# Substitutions in a minibinder designed against an Acinetobacter DUF4241 domain-containing protein

Target sequence: MNLIEQLGGYERAKDGLHRLKLEKKDLLTCGDFVVVESEIDAALIEYRRQHNIFETDDYIIHDGELKVFAMWSSAVEGCAYIGYAYAENGEMAHKDEFRHATDEEIKAGKRLEVS

Starting binder sequence: QKEKLELLIEVLEQFQEKMKELEEMSEEEQEKLMKEIRWFLNMVIKEYKKAEGSGEGSEEIAILAIIIGWIEEILEYLKDFLYRRRRRRRRRRQ

Co-folded model of the target and the binder:
Amino acid sequence: MNLIEQLGGYERAKDGLHRLKLEKKDLLTCGDFVVVESEIDAALIEYRRQHNIFETDDYIIHDGELKVFAMWSSAVEGCAYIGYAYAENGEMAHKDEFRHATDEEIKAGKRLEVS
Amino acid sequence: QKEKLELLIEVLEQFQEKMKELEEMSEEEQEKLMKEIRWFLNMVIKEYKKAEGSGEGSEEIAILAIIIGWIEEILEYLKDFLYRRRRRRRRRRQ
């Protein structure tokens, strides 16, 4: 059972993280265990990667490039607005055209942005 | 490219239909719609610049400019609507 399931599911884990940030705390006590804010955040990201859930500012790979997810289109089914992290520009992509970036891809992409 | 322009217009028409429902939307839904329309505007502007830079026919550039103008008009209306809604709520609560 992963951390997200131990916290009561994705939405409850998100709410827990949100409460920590509002209360400016680094720790969440959940019954018999204590969880650090960064551990919840990492677990939420991993959960999204495993379940193909995308939220605003998530890093993605589209056309072999590091980009960010902005939001789903309400007008075109199955499509989202995406862009580059270093510039606010828009393009539309079908959900089958992108995936979550790995930590290594994010590190590599950030080095290319500086170049 | 003619099919691409038709798709852009169809999306714009869907936004215009949603504008008819603004009074029924929550403020959060209205702000989300405004964010989506801004992303759409940025996408169309990118297409306009791409067409302008490639030396494409003046018809595509002109149509994209018209679409941009429509989007900007919708955004201005939505911004004014949100502004007036927030002012009305403040007056009622005082």
């Amino acid at each position: 059972m992963n951390l997200i399931e131990q916290l009561g599911g994705y939405e409850r884990a998100k709410d827990g993280l949100h409460r920590l940030k509002l209360e400016k705390k680094d720790l969440l006590t959940c019954g018999d265990f204590v969880v650090v804010e960064s551990e919840i955040d990492a677990a939420l990201i991993e959960y999204r990667r495993q379940h193909n859930i995308f939220e605003t500012d998530d890093y993605i790979i589209h056309d072999g490039e590091l980009k960010v997810f902005a939001m789903w289109s309400s007008a075109v089914e199955g499509c989202a607005y995406i862009g580059y992290a270093y510039a606010e520009n828009g393009e539309m992509a079908h959900k089958d055209e992108f995936r979550h970036a790995t930590d290594e891809e994010i590190k590599a992409g950030k080095r290319l942005e500086v170049s | 490219q003619k099919e691409k322009l038709e798709l852009l217009i169809e999306v714009l028409e869907q936004f215009q239909e949603k504008m008819k429902e603004l009074e029924e939307m929550s403020e959060e839904e209205q702000e989300k719609l405004m964010k989506e329309i801004r992303w759409f505007l940025n996408m169309v502007i990118k297409e306009y610049k791409k067409a302008e830079g490639s030396g494409e026919g003046s018809e595509e550039i002109a149509i994209l400019a018209i679409i941009i103008g429509w989007i900007e008009e919708i955004l201005e209306y939505l911004k004014d609507f949100l502004y007036r809604r927030r002012r009305r709520r403040r007056r009622r609560r005082q």

The target is a DUF4241 domain-containing protein from Acinetobacter. Its site combines strand residues, including A70, M71, Y81 to G83, E91 and M92, with loop residues such as S73 to V76 and E88 to G90. The 94-residue binder meets it with helix 2, while helix 1 lies against target A75.

All structures and outcomes described here are computational predictions, not laboratory measurements. Each mutant is made from the template, meaning the best design so far. Target residues are labelled as such, and all others belong to the binder.

## Mutant 1: K32A, K35V, E36Q

The substitutions are K to A at position 32, K to V at position 35 and E to Q at position 36. Both lysines rest on target M71. E36 contacts target M71, S73, S74 and Y81, and hydrogen-bonds to the side chain and backbone of target S74.

Upon these substitutions, the complex is predicted to form far less readily, and the template is kept. No reliable binding geometry emerges, so the loss cannot be traced to any one contact.

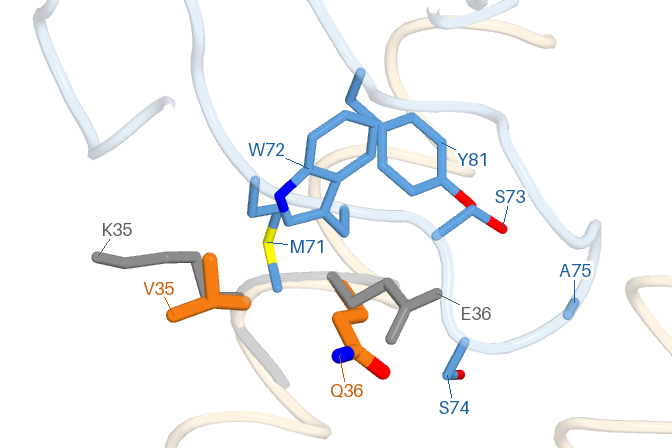
E36Q and K35V overlaid on the template's pose near target M71, S74 and Y81, with old side chains gray, new ones orange and target residues blue. Only one of the repeated predictions is pictured each time, with dashes for its possible hydrogen bonds; the text goes by what most predictions agree on, which may be fewer bonds.

## Mutant 2: K18R, E36G

K to R at position 18 alters a residue that only grazes target S74. E to G at position 36 removes the carboxylate bonded to that serine.

With both applied, predicted binding is greatly reduced, and neither is retained. The binder cannot be placed with confidence. Glycine is the likelier cause, since it lacks a side chain and tends to destabilize helices.

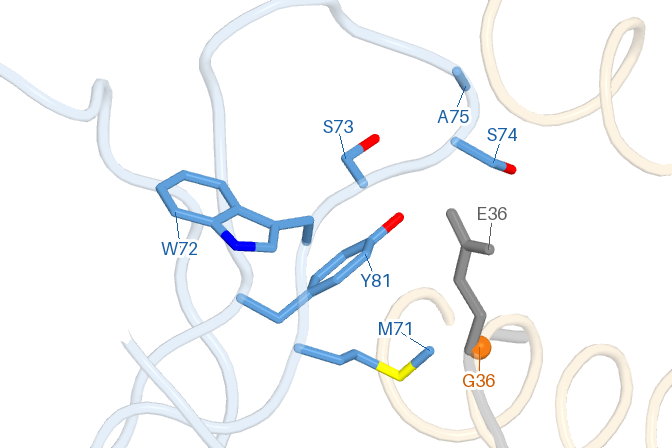
E36G overlaid on the template's pose beside target S73, S74 and Y81.

## Mutant 3: I9S, K35F

This mutant carries I to S at position 9 and K to F at position 35. I9 has no persistent target contact, and K35 lies against target M71.

The modelled interface is better than the template's, and the mutant becomes the new template. F35 packs against target T56 and M71, and E36 gains a hydrogen bond to target Y81. An aromatic ring suits a methionine surface and S9 makes no lasting contact, which points to position 35, although neither substitution is tested alone.

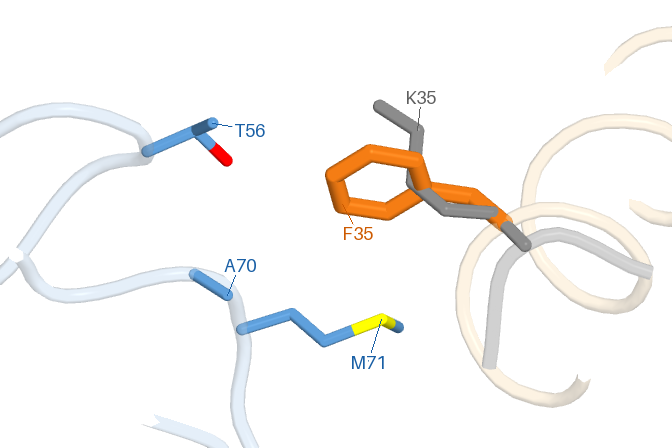
K35F beside target T56, A70 and M71.

## Mutant 4: K18M, F35H, E36S

The substitutions are K to M at position 18, F to H at position 35 and E to S at position 36. In this template, K18 hydrogen-bonds to target S74, F35 covers target T56 and M71, and E36 bonds to target S74 and Y81.

These changes leave a much weaker predicted binder, which is discarded. Its placement is uncertain, but serine is probably too short to reproduce the glutamate's hydrogen bonds.

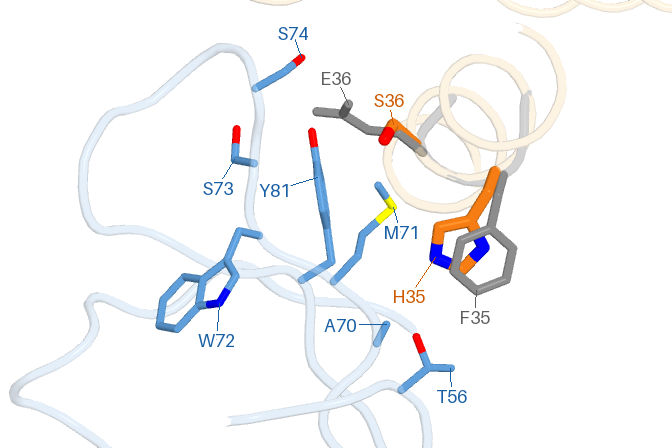
E36S and F35H overlaid on the template's pose near target T56, M71, S74 and Y81.

## Mutant 5: Q14M, K32Q, F35R

Q to M at position 14 accompanies K to Q at position 32 and F to R at position 35. Q14 touches target A75 and hydrogen-bonds to its backbone. K32 and F35 contact target M71, with F35 also reaching target T56.

The mutant is predicted to rank far below the template and is dropped. M14 still touches target A75 but loses the hydrogen bond, while Q32 and R35 scarcely reach target M71. Either loss could contribute.

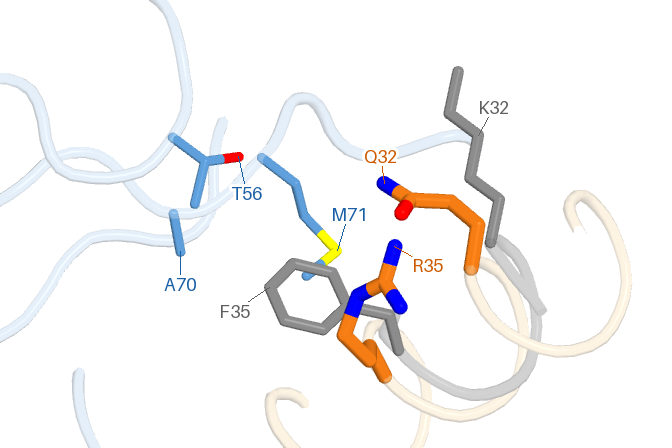
F35R and K32Q near target T56, A70 and M71.

## Mutant 6: W39S, F40W

The substitutions are W to S at position 39 and F to W at position 40. W39 spans target A70, Y81, I82, G83 and G90, and F40 touches target Y81.

The prediction classifies this mutant as strongly affinity-reducing, so the template stands. S39 retains only target Y81, whereas W40 contacts target V76, Y81 and M92. A larger ring next door apparently cannot replace W39, whose flat indole suits a surface left open by glycine and alanine.

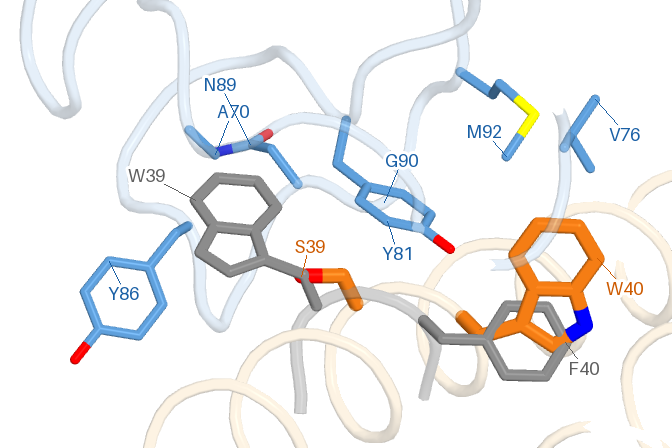
W39S and F40W among target A70, V76, Y81, G90 and M92.

## Mutant 7: K18L, W39M

K to L at position 18 replaces a hydrogen-bond partner of target S74. W to M at position 39 replaces the ring lying across target A70, Y81 to G83, and G90.

Upon these substitutions, the complex is expected to form much less readily, and both are dropped. No dependable pose is found. Hydrophobicity alone may be insufficient at position 39, although L18 could also contribute.

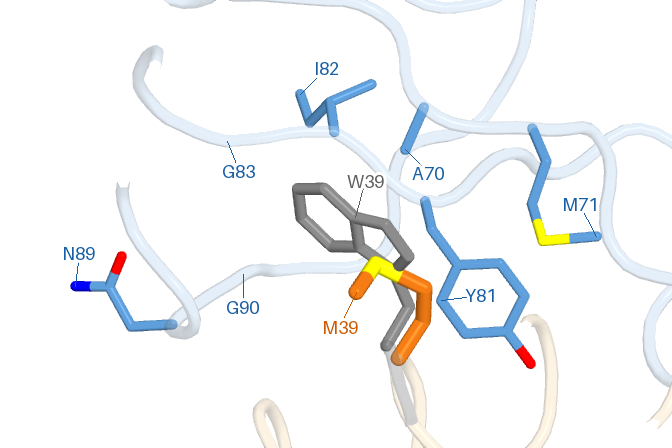
W39M with target A70, Y81, I82, G83 and G90.

## Mutant 8: Q14H, N42K

This mutant combines Q to H at position 14 with N to K at position 42. Q14 bonds to the backbone of target A75, and N42 only brushes target N89.

With the pair applied, predicted binding is enhanced, and both enter the template. H14 packs against target S74 and A75 and hydrogen-bonds to the serine's backbone and side chain, while K18 loses its bond to that serine. K42 forms a salt bridge with target E88 and rests on target N89. Either set of new polar contacts could account for the gain.

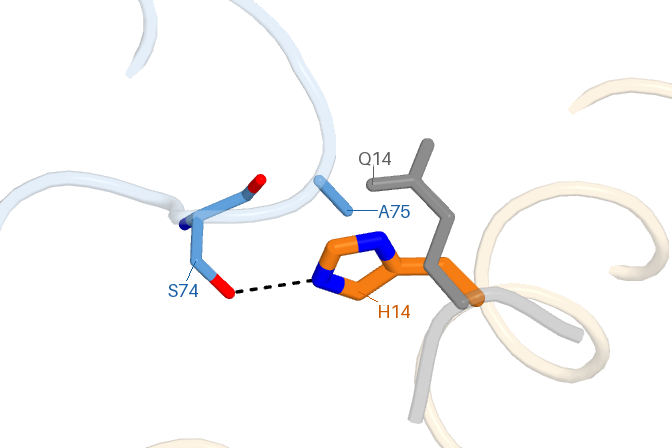
Q14H beside target S74 and A75.

## Mutant 9: V11I, K42Q

The substitutions are V to I at position 11 and K to Q at position 42. V11 touches target A75, and K42 engages target E88 and N89.

The computed interface is about equal to that of the template, which is kept. I11 reaches target V76 as well as A75, while Q42 loses the salt bridge and only skims the target. Either the bridge matters little or the added packing offsets its loss.

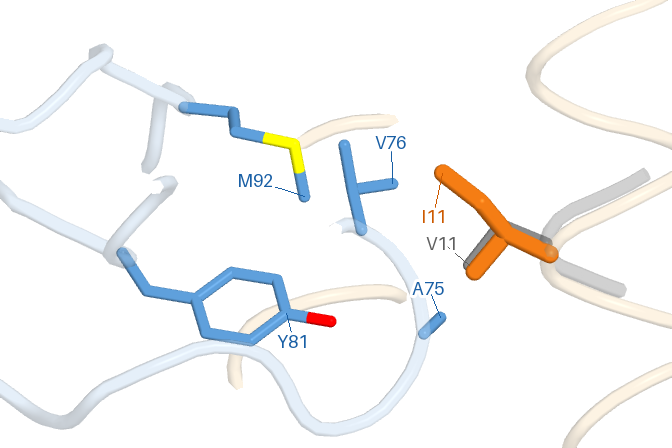
V11I near target A75 and V76.

## Mutant 10: F40L, M43F

F to L at position 40 is paired with M to F at position 43. F40 has only marginal contact with target Y81 in this template, and M43 lies over target G90, E91 and M92.

The pair leaves a roughly equally good predicted binder and is not adopted. L40 packs against target Y81, and F43 keeps target E91 and M92 but not G90. F15 gains packing with target A75, as does K46 with target E91, while the K42 salt bridge disappears. Both positions seem to tolerate some hydrophobic variation.

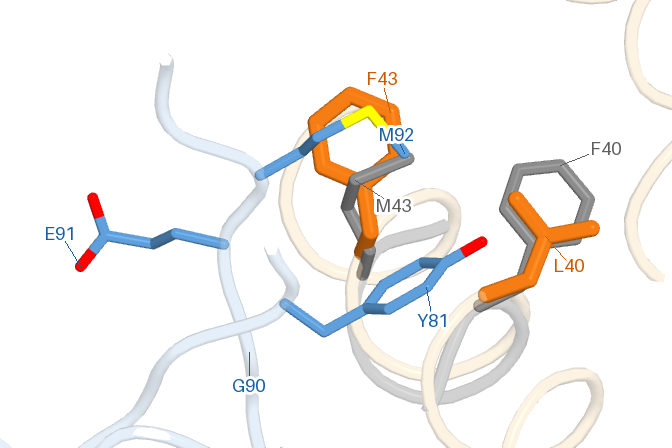
M43F and F40L near target Y81, G90, E91 and M92.

## Mutant 11: F35W, K42I

The substitutions are F to W at position 35 and K to I at position 42. F35 now rests on target M71 alone, and K42 pairs with target E88 and touches target N89.

The mutant is predicted to rank below the template and is set aside. W35 hardly contacts target M71, and I42 touches target E88 and N89 without a salt bridge. W39 gains target M71 but loses target I82 and G83, suggesting that the bulkier ring at 35 displaces it. The lost charge may also matter.

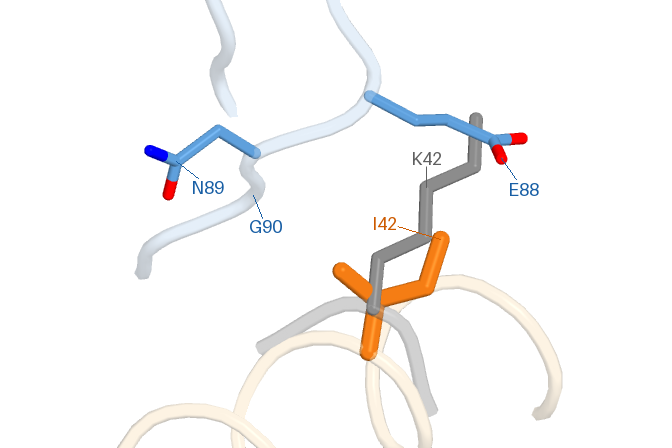
K42I beside target E88, N89 and G90.

## Mutant 12: K42R, M43V, K46N

This mutant carries K to R at position 42, M to V at position 43 and K to N at position 46. K42 and K46 form salt bridges with target E88 and E91, respectively, and M43 covers target G90 to M92.

It is classed as affinity-enhancing in the prediction and becomes the template. R42 rests on target N89, V43 adds target Y81 to the methionine's contacts, and N46 hydrogen-bonds to the backbone of target G90. Both salt bridges are gone, so compact packing and a backbone bond may together be worth more here than charge pairing.

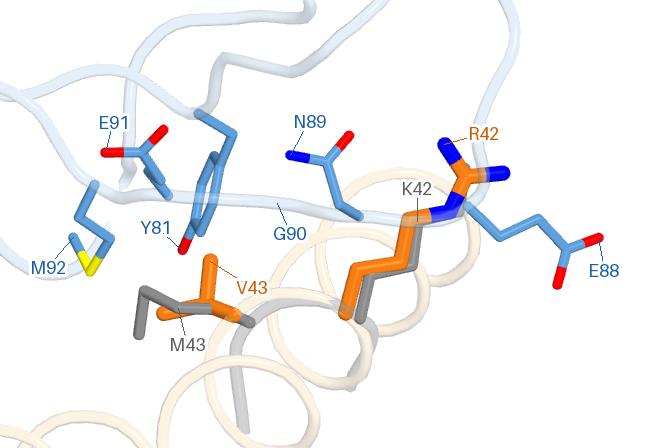
M43V and K42R near target Y81 and E88 to M92.

## Mutant 13: K18Q, E36L

The substitutions are K to Q at position 18 and E to L at position 36. K18 only grazes target S74, whereas E36 hydrogen-bonds to target S74 and Y81.

Upon these changes, the modelled complex forms far less readily, and the template is retained. The binder has no well-defined placement. Leucine offers similar bulk to glutamate but no side-chain hydrogen bonds, suggesting that filling the space is not enough.

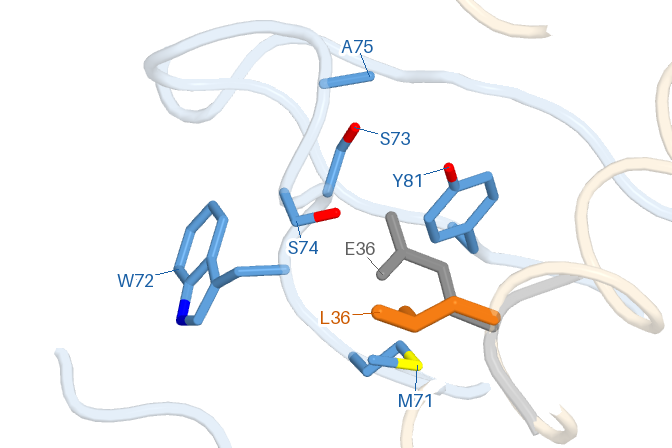
E36L overlaid on the template's pose near target M71, S74 and Y81.

## Mutant 14: E36G, W39F, F40Y

E to G at position 36 joins W to F at position 39 and F to Y at position 40. All three original residues touch target Y81, with E36 also bonding to target S74 and W39 covering the adjoining strands.

With these applied, binding is expected to be sharply reduced, and none is kept. No trustworthy pose results. Other mutants lacking E36 fare similarly, so little can be inferred about the two aromatic exchanges.

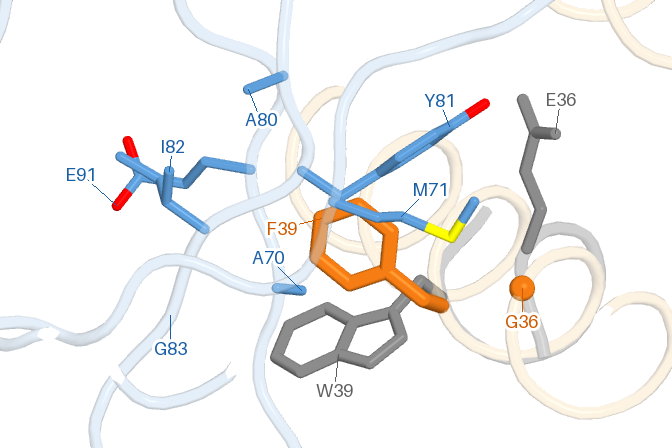
W39F and E36G overlaid on the template's pose near target A70, M71, Y81 and G83.

## Mutant 15: F15L, M25K, Y83A

The substitutions are F to L at position 15, M to K at position 25 and Y to A at position 83. F15 lightly touches target S74 and Y81. The binder's M25, in a loop, and Y83, in helix 3, make no stable target contact.

The predicted interface is about as good as that of the template, which remains in use. L15 just brushes target S74, and K25 and A83 still lack steady contacts, consistent with peripheral roles.

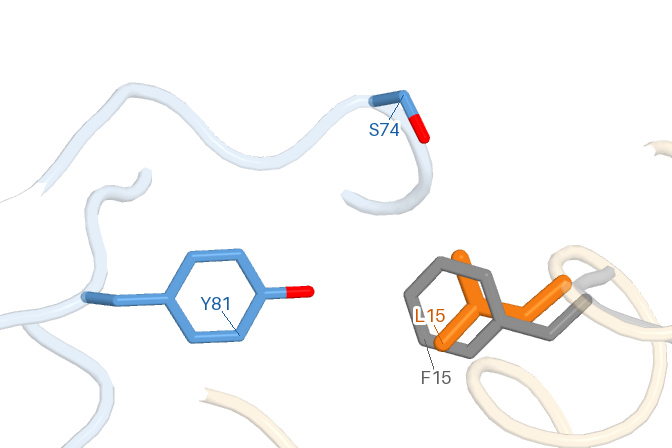
F15L near target S74 and Y81.

## Mutant 16: H14Y, E36I, R42E

This mutant carries H to Y at position 14, E to I at position 36 and R to E at position 42. H14 and E36 both hydrogen-bond to target S74, and R42 rests on target N89.

The substitutions leave a far weaker binder in the prediction and are discarded. The pose is unresolved. Replacing both partners of target S74 is a plausible cause, and E42 might also be repelled by target E88.

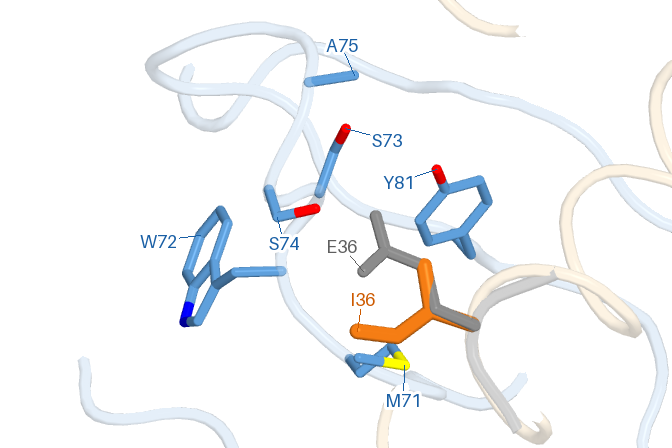
E36I overlaid on the template's pose beside target S73, S74 and Y81.

## Final design

The best design is mutant 12, which is predicted to bind far better than the starting binder. It carries S9 and F35 from mutant 3, H14 from mutant 8, and its own R42, V43 and N46.

Final binder sequence: QKEKLELLSEVLEHFQEKMKELEEMSEEEQEKLMFEIRWFLRVVINEYKKAEGSGEGSEEIAILAIIIGWIEEILEYLKDFLYRRRRRRRRRRQ

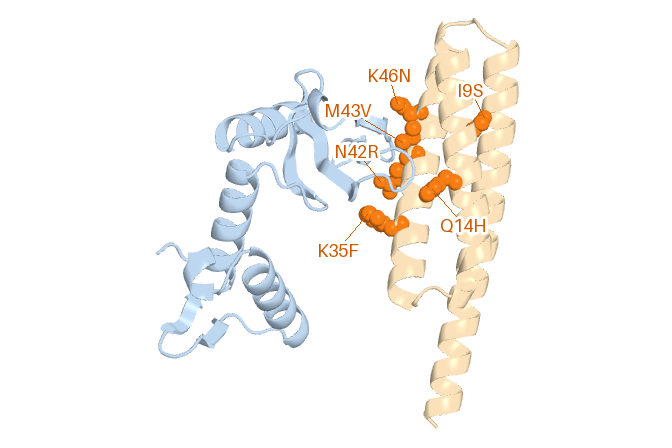
The final complex, with the target pale blue, the binder pale orange and side chains that differ from the start shown as orange spheres.

## What the predictions favor

The final interface is confidently modelled and centers on E36 and W39. The predictions favor glutamate at position 36, accepting hydrogen bonds from target S74 and Y81, and tryptophan at position 39, lying across target A70, Y81 to G83, and G90. Every mutant replacing either is predicted to be far worse, although each also carries other substitutions.

Around this core, they favor phenylalanine at 35, beside K32 on target M71, and a hydrogen-bonding residue such as histidine at 14, facing target S74 and A75. Near target N89 to M92, the preferred combination is arginine at 42, a compact valine at 43 and an asparagine at 46 that reaches the backbone. These preferences come from grouped substitutions, so individual contributions remain uncertain. Positions 11, 15 and 40 appear to accept other hydrophobic side chains, and salt bridges to target E88 and E91 appear dispensable.

The predictions argue against removing the carboxylate at 36 or shrinking the ring at 39 and, less firmly, against arginine or tryptophan at 35 and a nonpolar side chain at 14 or 42.